# Antibody substitutions against a RelE/ParE family toxin

The target is a type II toxin-antitoxin system RelE/ParE family toxin from Comamonadaceae.

Target sequence: MRSYCVSVSPEAQDDLERLFEFALHASDEAFARRAIDTIETAFQLLQTLPHSCRKAAGGALGSALRELVIPLGGTGYVALFRILPPDQVQVLAVRHQRESDYH

Starting antibody Fv, numbered sequentially along each chain: VH: QVQLQESGPGLVKPSETLSVTCTVSGGSLFFKTRVYGWIRQPPGKGLEWIGSIQHKGPTNYNPSLKSRVTISVDTSKNQFSLKLSSVTAADTAVYYCARLHNDYIVNGPVIRGAYFGHWGQGTLVTVSS VL: DIQMTQSPSTLSASVGDSVTITCRASQSISDYLAWYQQKPGKAPKLLIYKASTLQSGVPSRFSGSGSGTEFTLTISSLQPDDFATYYCQQYYSSLLTFGQGTKLEIK

Structure prediction before any mutation:
Amino acid sequence: MRSYCVSVSPEAQDDLERLFEFALHASDEAFARRAIDTIETAFQLLQTLPHSCRKAAGGALGSALRELVIPLGGTGYVALFRILPPDQVQVLAVRHQRESDYH
Amino acid sequence: QVQLQESGPGLVKPSETLSVTCTVSGGSLFFKTRVYGWIRQPPGKGLEWIGSIQHKGPTNYNPSLKSRVTISVDTSKNQFSLKLSSVTAADTAVYYCARLHNDYIVNGPVIRGAYFGHWGQGTLVTVSS
Amino acid sequence: DIQMTQSPSTLSASVGDSVTITCRASQSISDYLAWYQQKPGKAPKLLIYKASTLQSGVPSRFSGSGSGTEFTLTISSLQPDDFATYYCQQYYSSLLTFGQGTKLEIK
């Protein structure tokens, strides 16, 4: 099975910190840690199955972008990523499902 | 947006301990992959990295300062602090806190180095009798 | 320790010029290099990371290139706001080091 090197961009790291802060403020540290752990565990799927994720809508680069849907209880997250042949994946952004766009 | 603000004593006597605190807003010191650190700049001179700290992770210090430096975190105040002991006039500098950014590879090697994506304004600390 | 050496130490130029600042590493650092701009009395500002990636909000007249031991920062069509001191910094190792700086002065 092909293995991909999955990198998380500086912008996506900023998104993870924002989402952690939101979860911490909305609940507690234990929930916020679980949310980030869930997201990072979901990134591991991209090491083997990045092409199984849905394509993202977009302009000139829309067909190059995909989304990883990450359920967590009654909420969830979406990660925007691209596949760079032969064996790289870049996570570009992460948002809460209820956000209308990436930051 | 993350913001960093240094506060320090302004003046420290030789042989005493220099202490500077960085208050973080718009970000969290609980976030395990985020690294914070200290850089100093003597007046009219270049930049010197002092050290960095990660929540529940490694602390790294510049070997030239390692015997005298401690960086610590107070998560209840969202602050991290620098202490430099046994100061001399050579320790007179502007002290900057910064958030470090690094490569993040899922299940990849431990992150080794970082660049400084966000900087505080800096606070001058003068060592003088 | 990985030593970073910048050249020149001081550079004089006019508005509208294009300039190049060089940074050399004492050993290969791949592309783990950042560039900073610093104006008097202000904190450094990140311009470029990973040798050639422009930080968000930085004007496109700034560009970086290089890998291994030799790196350049190029500023095309200098503006008055660009007269400052520039630093390179390697982050290949956890022992972070800066170049000594290049002061860009108005001619």

All structures and binding outcomes described here are model predictions rather than measurements.

## 1. Heavy-chain position 107

Once N to G at position 107 is in the heavy chain, predicted affinity is essentially unchanged. In CDR-H3, N107 lies against target Q44 and hydrogen bonds to target Q47, whereas glycine only grazes Q47. These polar contacts appear to be worth little, perhaps because water serves the glutamines equally well. The starting design is retained.

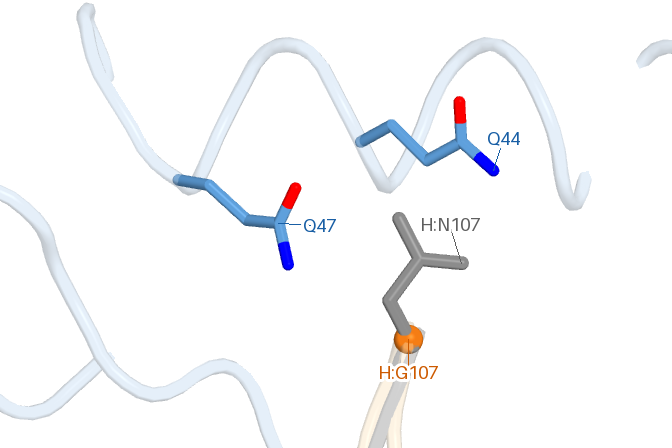
Heavy-chain N to G at position 107 beside target Q44 and Q47, with the old side chain in gray, the new residue in orange and target residues in blue. Each close-up shows one of several predicted models, with close polar atoms joined by dashes; a bond that most other predictions lack is treated as absent in the text.

## 2. Heavy-chain position 29

The variant with L to Y at position 29 is predicted to bind better and becomes the best design so far. This CDR-H1 leucine has no stable contact with the target. Tyrosine rests against target F20, E21 and L24, hydrogen bonds to target E29, and forms a backbone hydrogen bond with E21.

The binder also repositions. Heavy-chain F30 exchanges target E29 for E17 and E21, heavy-chain H101 reaches target P10, and heavy-chain S28 loses its contacts with target E17 and F20. A ring with a polar tip plausibly suits this partly hydrophobic, partly acidic helix, although the rearrangement may share in the gain.

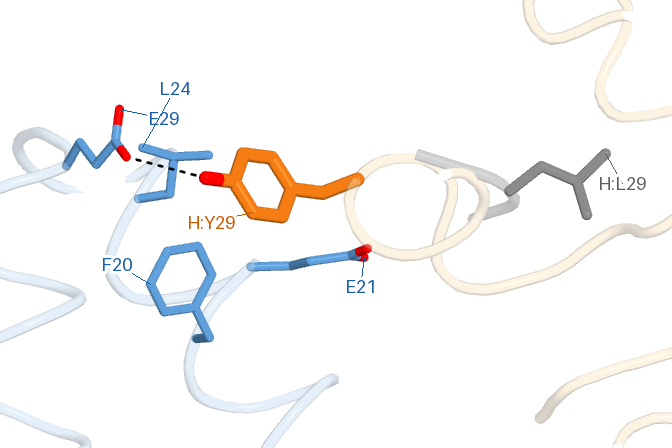
Heavy-chain L to Y at position 29 near target F20, E21, L24 and E29, with the old binder superposed on the new pose.

## 3. Heavy-chain position 30

Predicted binding worsens with F to Y at position 30, and the substitution is discarded. In CDR-H1, F30 lies across target E17, F20 and E21. Tyrosine keeps only E17, and the neighboring heavy-chain Y29 no longer packs against E21. The added hydroxyl finds no hydrogen-bond partner on the target and probably keeps the ring from settling beside F20.

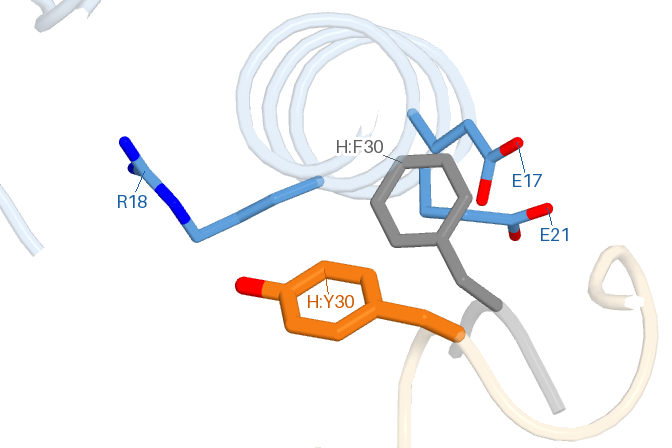
Heavy-chain F to Y at position 30 near target E17, R18 and E21, with the old binder superposed on the new pose.

## 4. Heavy-chain position 106 and light-chain position 55

The variant combining heavy-chain V to I at position 106 with light-chain Q to K at position 55 is expected to bind more tightly than the best design so far, and both substitutions are carried forward.

In CDR-H3, V106 pairs backbone to backbone with target V6, touches V6, F43 and Q44, and hydrogen bonds through its backbone to target Q47. The longer isoleucine preserves all of this and also reaches target V8. In CDR-L2, the hydrogen bond from Q55 to target E11 gives way to a lysine that lies along E11 and forms a salt bridge with it. Fuller hydrophobic packing and charge pairing are both reasonable explanations, but this step cannot separate them.

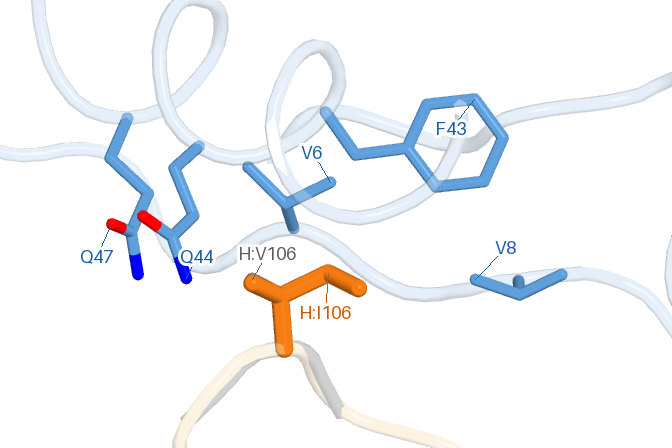
Heavy-chain V to I at position 106 among target V6, V8, F43, Q44 and Q47.

## 5. Heavy-chain position 104

For the binder carrying Y to T at position 104, the modelled association is strongly disfavored, so tyrosine stays. Y104 in CDR-H3 pairs with the backbone of target V8, covers V8 and Q13, and hydrogen bonds to target E40. Threonine retains only the backbone pairing, and heavy-chain Y29 slips from target E21 and L24 toward R33. Backbone bonding alone seems insufficient here: threonine has a hydroxyl, but lacks both the reach and the broad face of tyrosine.

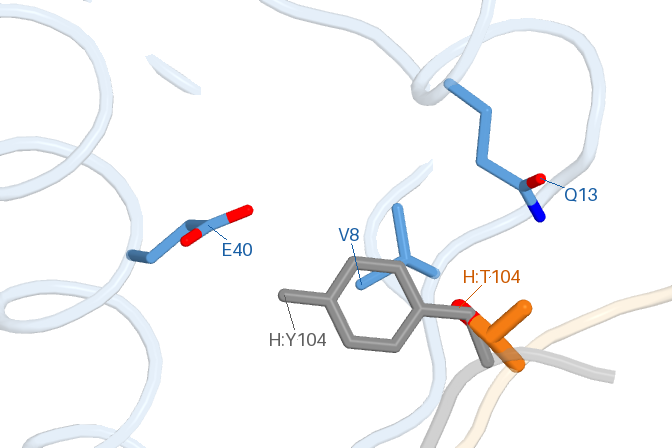
Heavy-chain Y to T at position 104 beside target V8, Q13 and E40.

## 6. Heavy-chain position 101

With H to R at position 101, predicted affinity is much lower, and the substitution is rejected. H101 in CDR-H3 sits against target P10 and hydrogen bonds to target D14. Arginine keeps the P10 contact, adds a hydrogen bond to its backbone and forms a salt bridge with D14, so the local contacts do not explain the loss. Heavy-chain Y29 again leaves target E21 and L24, which may mean that the longer side chain is accommodated at a cost elsewhere.

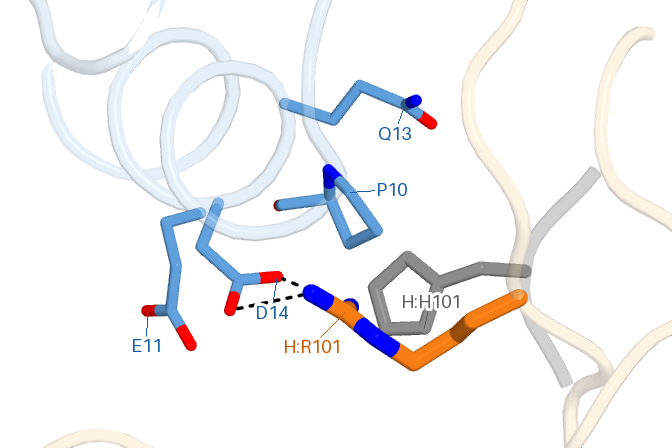
Heavy-chain H to R at position 101 near target P10, E11, Q13 and D14.

## 7. Heavy-chain position 115

The variant with Y to N at position 115 is predicted to bind far worse and is dropped. Y115 in CDR-H3 rests against target P10, while asparagine makes no lasting contact. The binder reorients, moving heavy-chain Y29 from target E21 and L24 to R33, I36 and D37. Aromatic rings stack well against proline, and a small polar amide is probably a poor replacement for that surface.

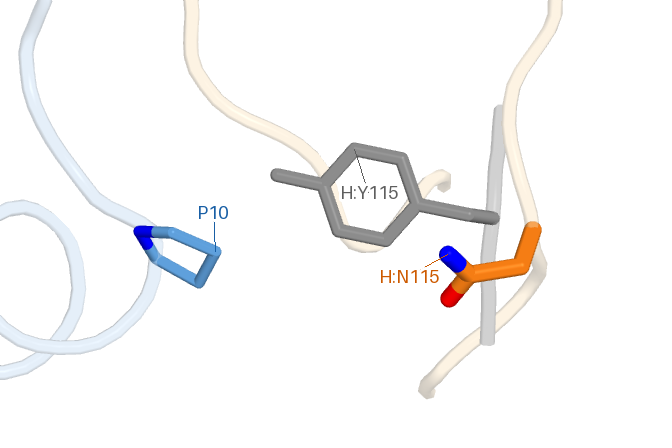
Heavy-chain Y to N at position 115 beside target P10.

## 8. Heavy-chain positions 28 and 106

Computed binding worsens sharply with S to L at position 28 together with I to G at position 106, and neither is kept. In CDR-H1, S28 only brushes target E21, and leucine makes no stable contact. In CDR-H3, glycine gives up the packing of I106 against target V6, V8, F43 and Q44, as well as its backbone hydrogen bonds, leaving a marginal contact with Q47. The binder also changes position. Losing this hydrophobic anchor is the likelier cause, though the leucine may contribute.

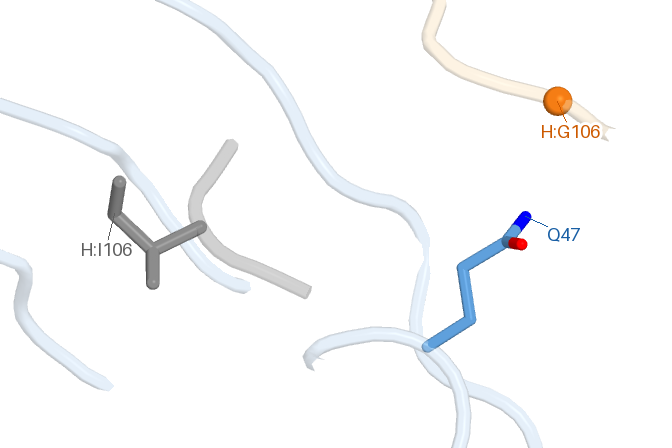
Heavy-chain I to G at position 106 near target Q47, with the old binder superposed on the new pose.

## 9. Heavy-chain position 102 and light-chain position 55

The variant combining heavy-chain N to G at position 102 with light-chain K to Q at position 55 is expected to bind much less tightly, and the best design so far stands. In CDR-H3, glycine preserves the backbone hydrogen bond that N102 makes to target Q13. Light-chain Q55 loses the salt bridge and all stable contact with target E11. The binder moves, carrying heavy-chain Y29 toward target R33 and I36. A more flexible loop, the lost charge pair, or both could be responsible.

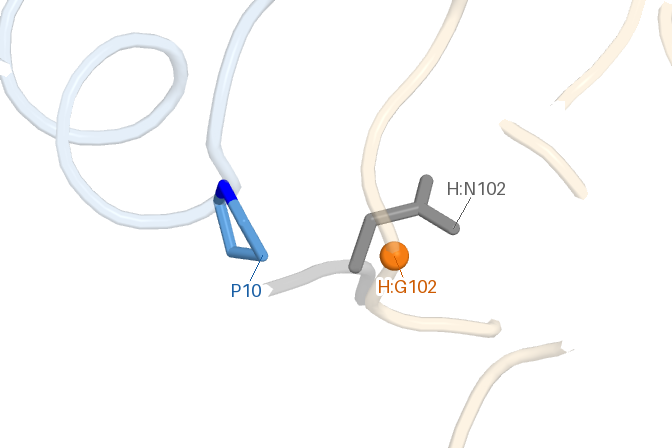
Heavy-chain N to G at position 102 near target P10, with the old binder superposed on the new pose.

## 10. Heavy-chain position 115

For the binder carrying Y to G at position 115, the predicted association is strongly disfavored, and Y115 is retained. As in step 7, the contact with target P10 disappears and the binder reorients, displacing heavy-chain Y29. Since glycine and asparagine have similar consequences, the likely cause is the missing ring, which may both cover P10 and support CDR-H3.

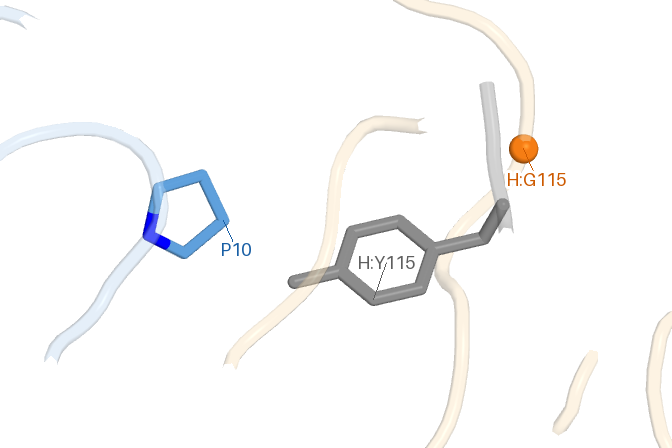
Heavy-chain Y to G at position 115 beside target P10.

## 11. Heavy-chain position 99 and light-chain position 54

Once heavy-chain R to L at position 99 and light-chain L to F at position 54 are introduced, predicted affinity is much lower, so both are discarded. R99 in CDR-H3 forms salt bridges with target D14 and E17, which the uncharged leucine does not engage. The CDR-L2 substitution merely trades a glancing contact with target R82 for one with E11. Removing the positive charge from this acidic patch is the more plausible explanation, although it is not tested alone.

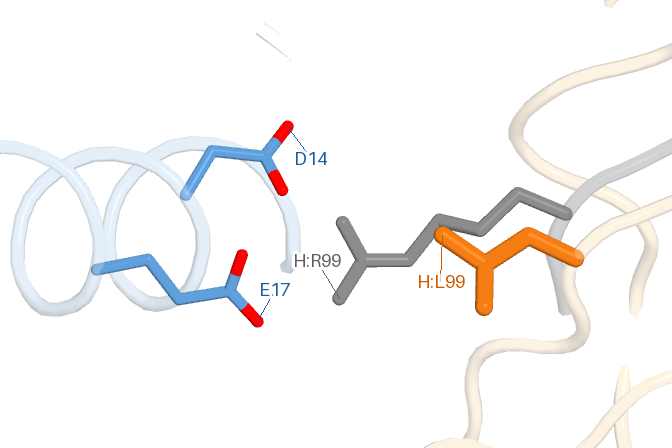
Heavy-chain R to L at position 99 near target D14 and E17.

## 12. Heavy-chain position 28

The variant with S to G at position 28 shows neither gain nor loss in predicted binding and is not adopted. Serine and glycine both only skim target E21, suggesting that the serine side chain contributes little in this arrangement of CDR-H1.

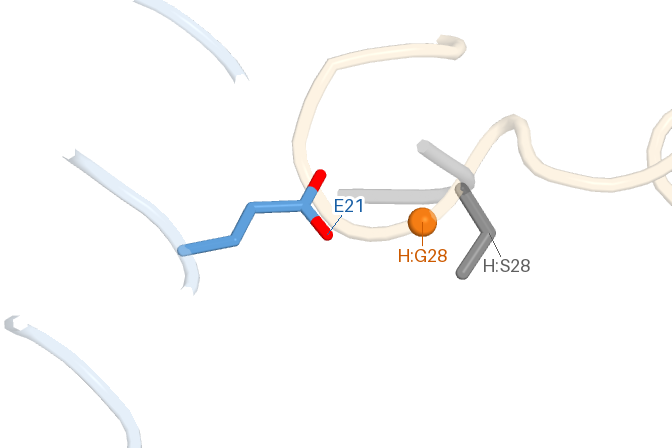
Heavy-chain S to G at position 28 beside target E21.

## 13. Heavy-chain position 56

Modelled binding holds with K to G at position 56, and the lysine remains. In the starting design, this CDR-H2 residue lies near the like charge of target R33. In the best design so far it has no stable target contact, and glycine makes none either, so there is apparently little repulsion to relieve.

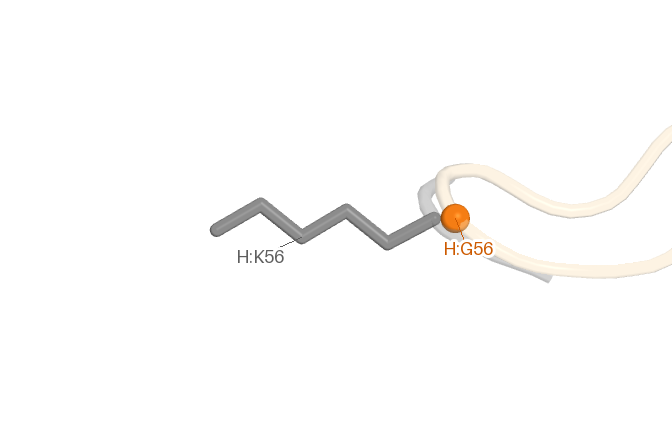
Heavy-chain K to G at position 56, with no target residue close enough to be drawn.

## 14. Heavy-chain position 29

The variant with Y to L at position 29 is expected to bind less tightly than the best design so far, and tyrosine is kept. The reversion removes this residue's contacts with target E21 and L24, while heavy-chain F30 loses target E17, F20 and E21. Heavy-chain F31 regains target L16 and E17, and heavy-chain S28 bonds to E17 again, but these apparently do not compensate. Together with step 2, this suggests that Y29 helps both directly and by positioning F30.

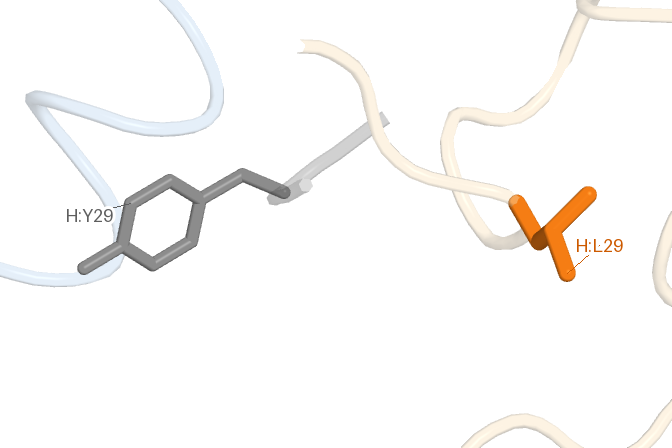
Heavy-chain Y to L at position 29, with the old binder superposed on the new pose and no target residue close enough to be drawn.

## 15. Heavy-chain position 28 and light-chain position 56

For the binder carrying heavy-chain S to G at position 28 and light-chain S to H at position 56, the predicted association is on par with the best design so far, which is retained. Heavy-chain G28 behaves as in step 12. In CDR-L2, histidine lies against target E11 just as serine does, and light-chain Y49 gains a contact with target S9. The extra bulk appears to be tolerated without benefit.

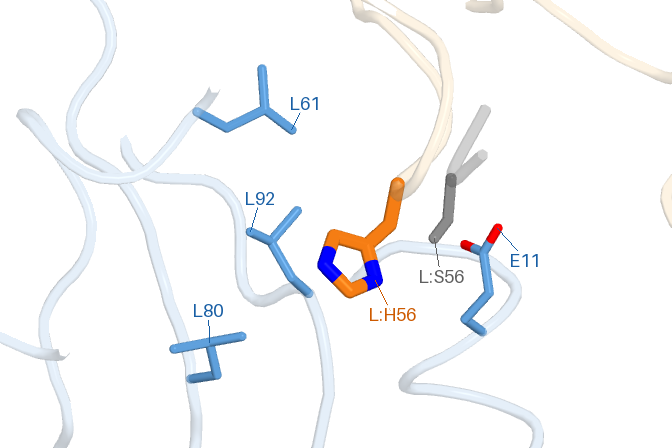
Light-chain S to H at position 56 near target E11, L61, L80 and L92.

## 16. Heavy-chain position 34 and light-chain position 55

With heavy-chain R to A at position 34 and light-chain K to Q at position 55, predicted affinity is about the same, and neither is adopted. Alanine loses the CDR-H1 salt bridge to target E17, and glutamine replaces the salt bridge to target E11 with a hydrogen bond. Heavy-chain Y29 leaves target E21 and L24, while heavy-chain F31 and S28 pick up contacts around target E17.

Unless these changes offset one another, neither salt bridge is essential, and displacement of Y29 need not be costly in itself. The result also points toward the glycine at heavy-chain position 102 as the main problem in step 9, without proving it.

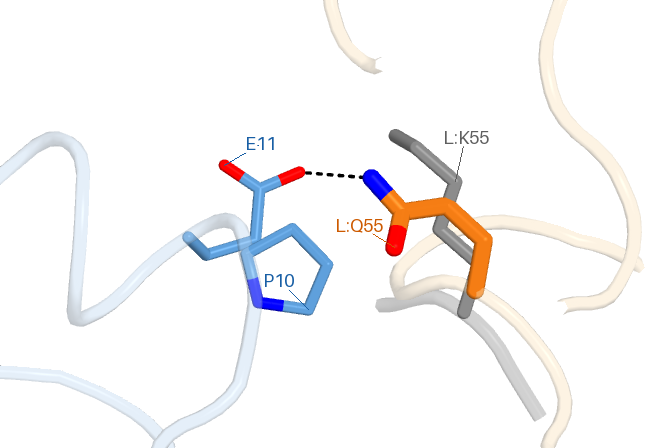
Light-chain K to Q at position 55 near target P10 and E11.

## The resulting design and the target's preferences

The best design overall is that of step 4, which carries heavy-chain L to Y at position 29, heavy-chain V to I at position 106 and light-chain Q to K at position 55. It is predicted to bind better than the starting design, and its interface is modelled with confidence.

Final sequence: VH: QVQLQESGPGLVKPSETLSVTCTVSGGSYFFKTRVYGWIRQPPGKGLEWIGSIQHKGPTNYNPSLKSRVTISVDTSKNQFSLKLSSVTAADTAVYYCARLHNDYIINGPVIRGAYFGHWGQGTLVTVSS VL: DIQMTQSPSTLSASVGDSVTITCRASQSISDYLAWYQQKPGKAPKLLIYKASTLKSGVPSRFSGSGSGTEFTLTISSLQPDDFATYYCQQYYSSLLTFGQGTKLEIK

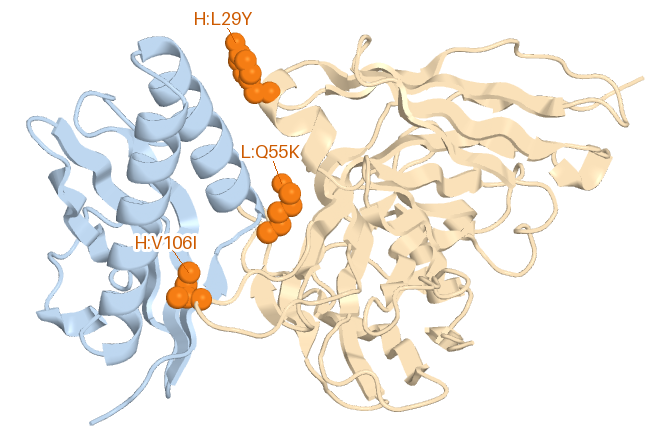
The final complex, with the target in pale blue, the binder in pale orange and side chains that differ from the start as orange spheres.

The predictions favor a CDR-H3 that pairs with the target strand at V6 and V8, with tyrosine at heavy-chain position 104 reaching target E40 and a branched hydrophobic residue at 106 beside target F43. They favor an aromatic ring at heavy-chain 115 against target P10, and histidine at 101 and probably arginine at 99 facing target D14. In CDR-H1, tyrosine at 29 and phenylalanine at 30 suit the target helix from E17 to L24. Lysine at light-chain 55 complements target E11, though its individual benefit is uncertain.

The predictions argue against small residues at heavy-chain 104 and 115, tyrosine at 30 and arginine at 101. Less conclusively, they disfavor glycine at heavy-chain 102 or 106 and leucine at 99. Heavy-chain positions 28, 56 and 107 accept glycine with little predicted effect, so the side chains most worth preserving lie at the target's strand, around P10 and along the acidic helix that follows.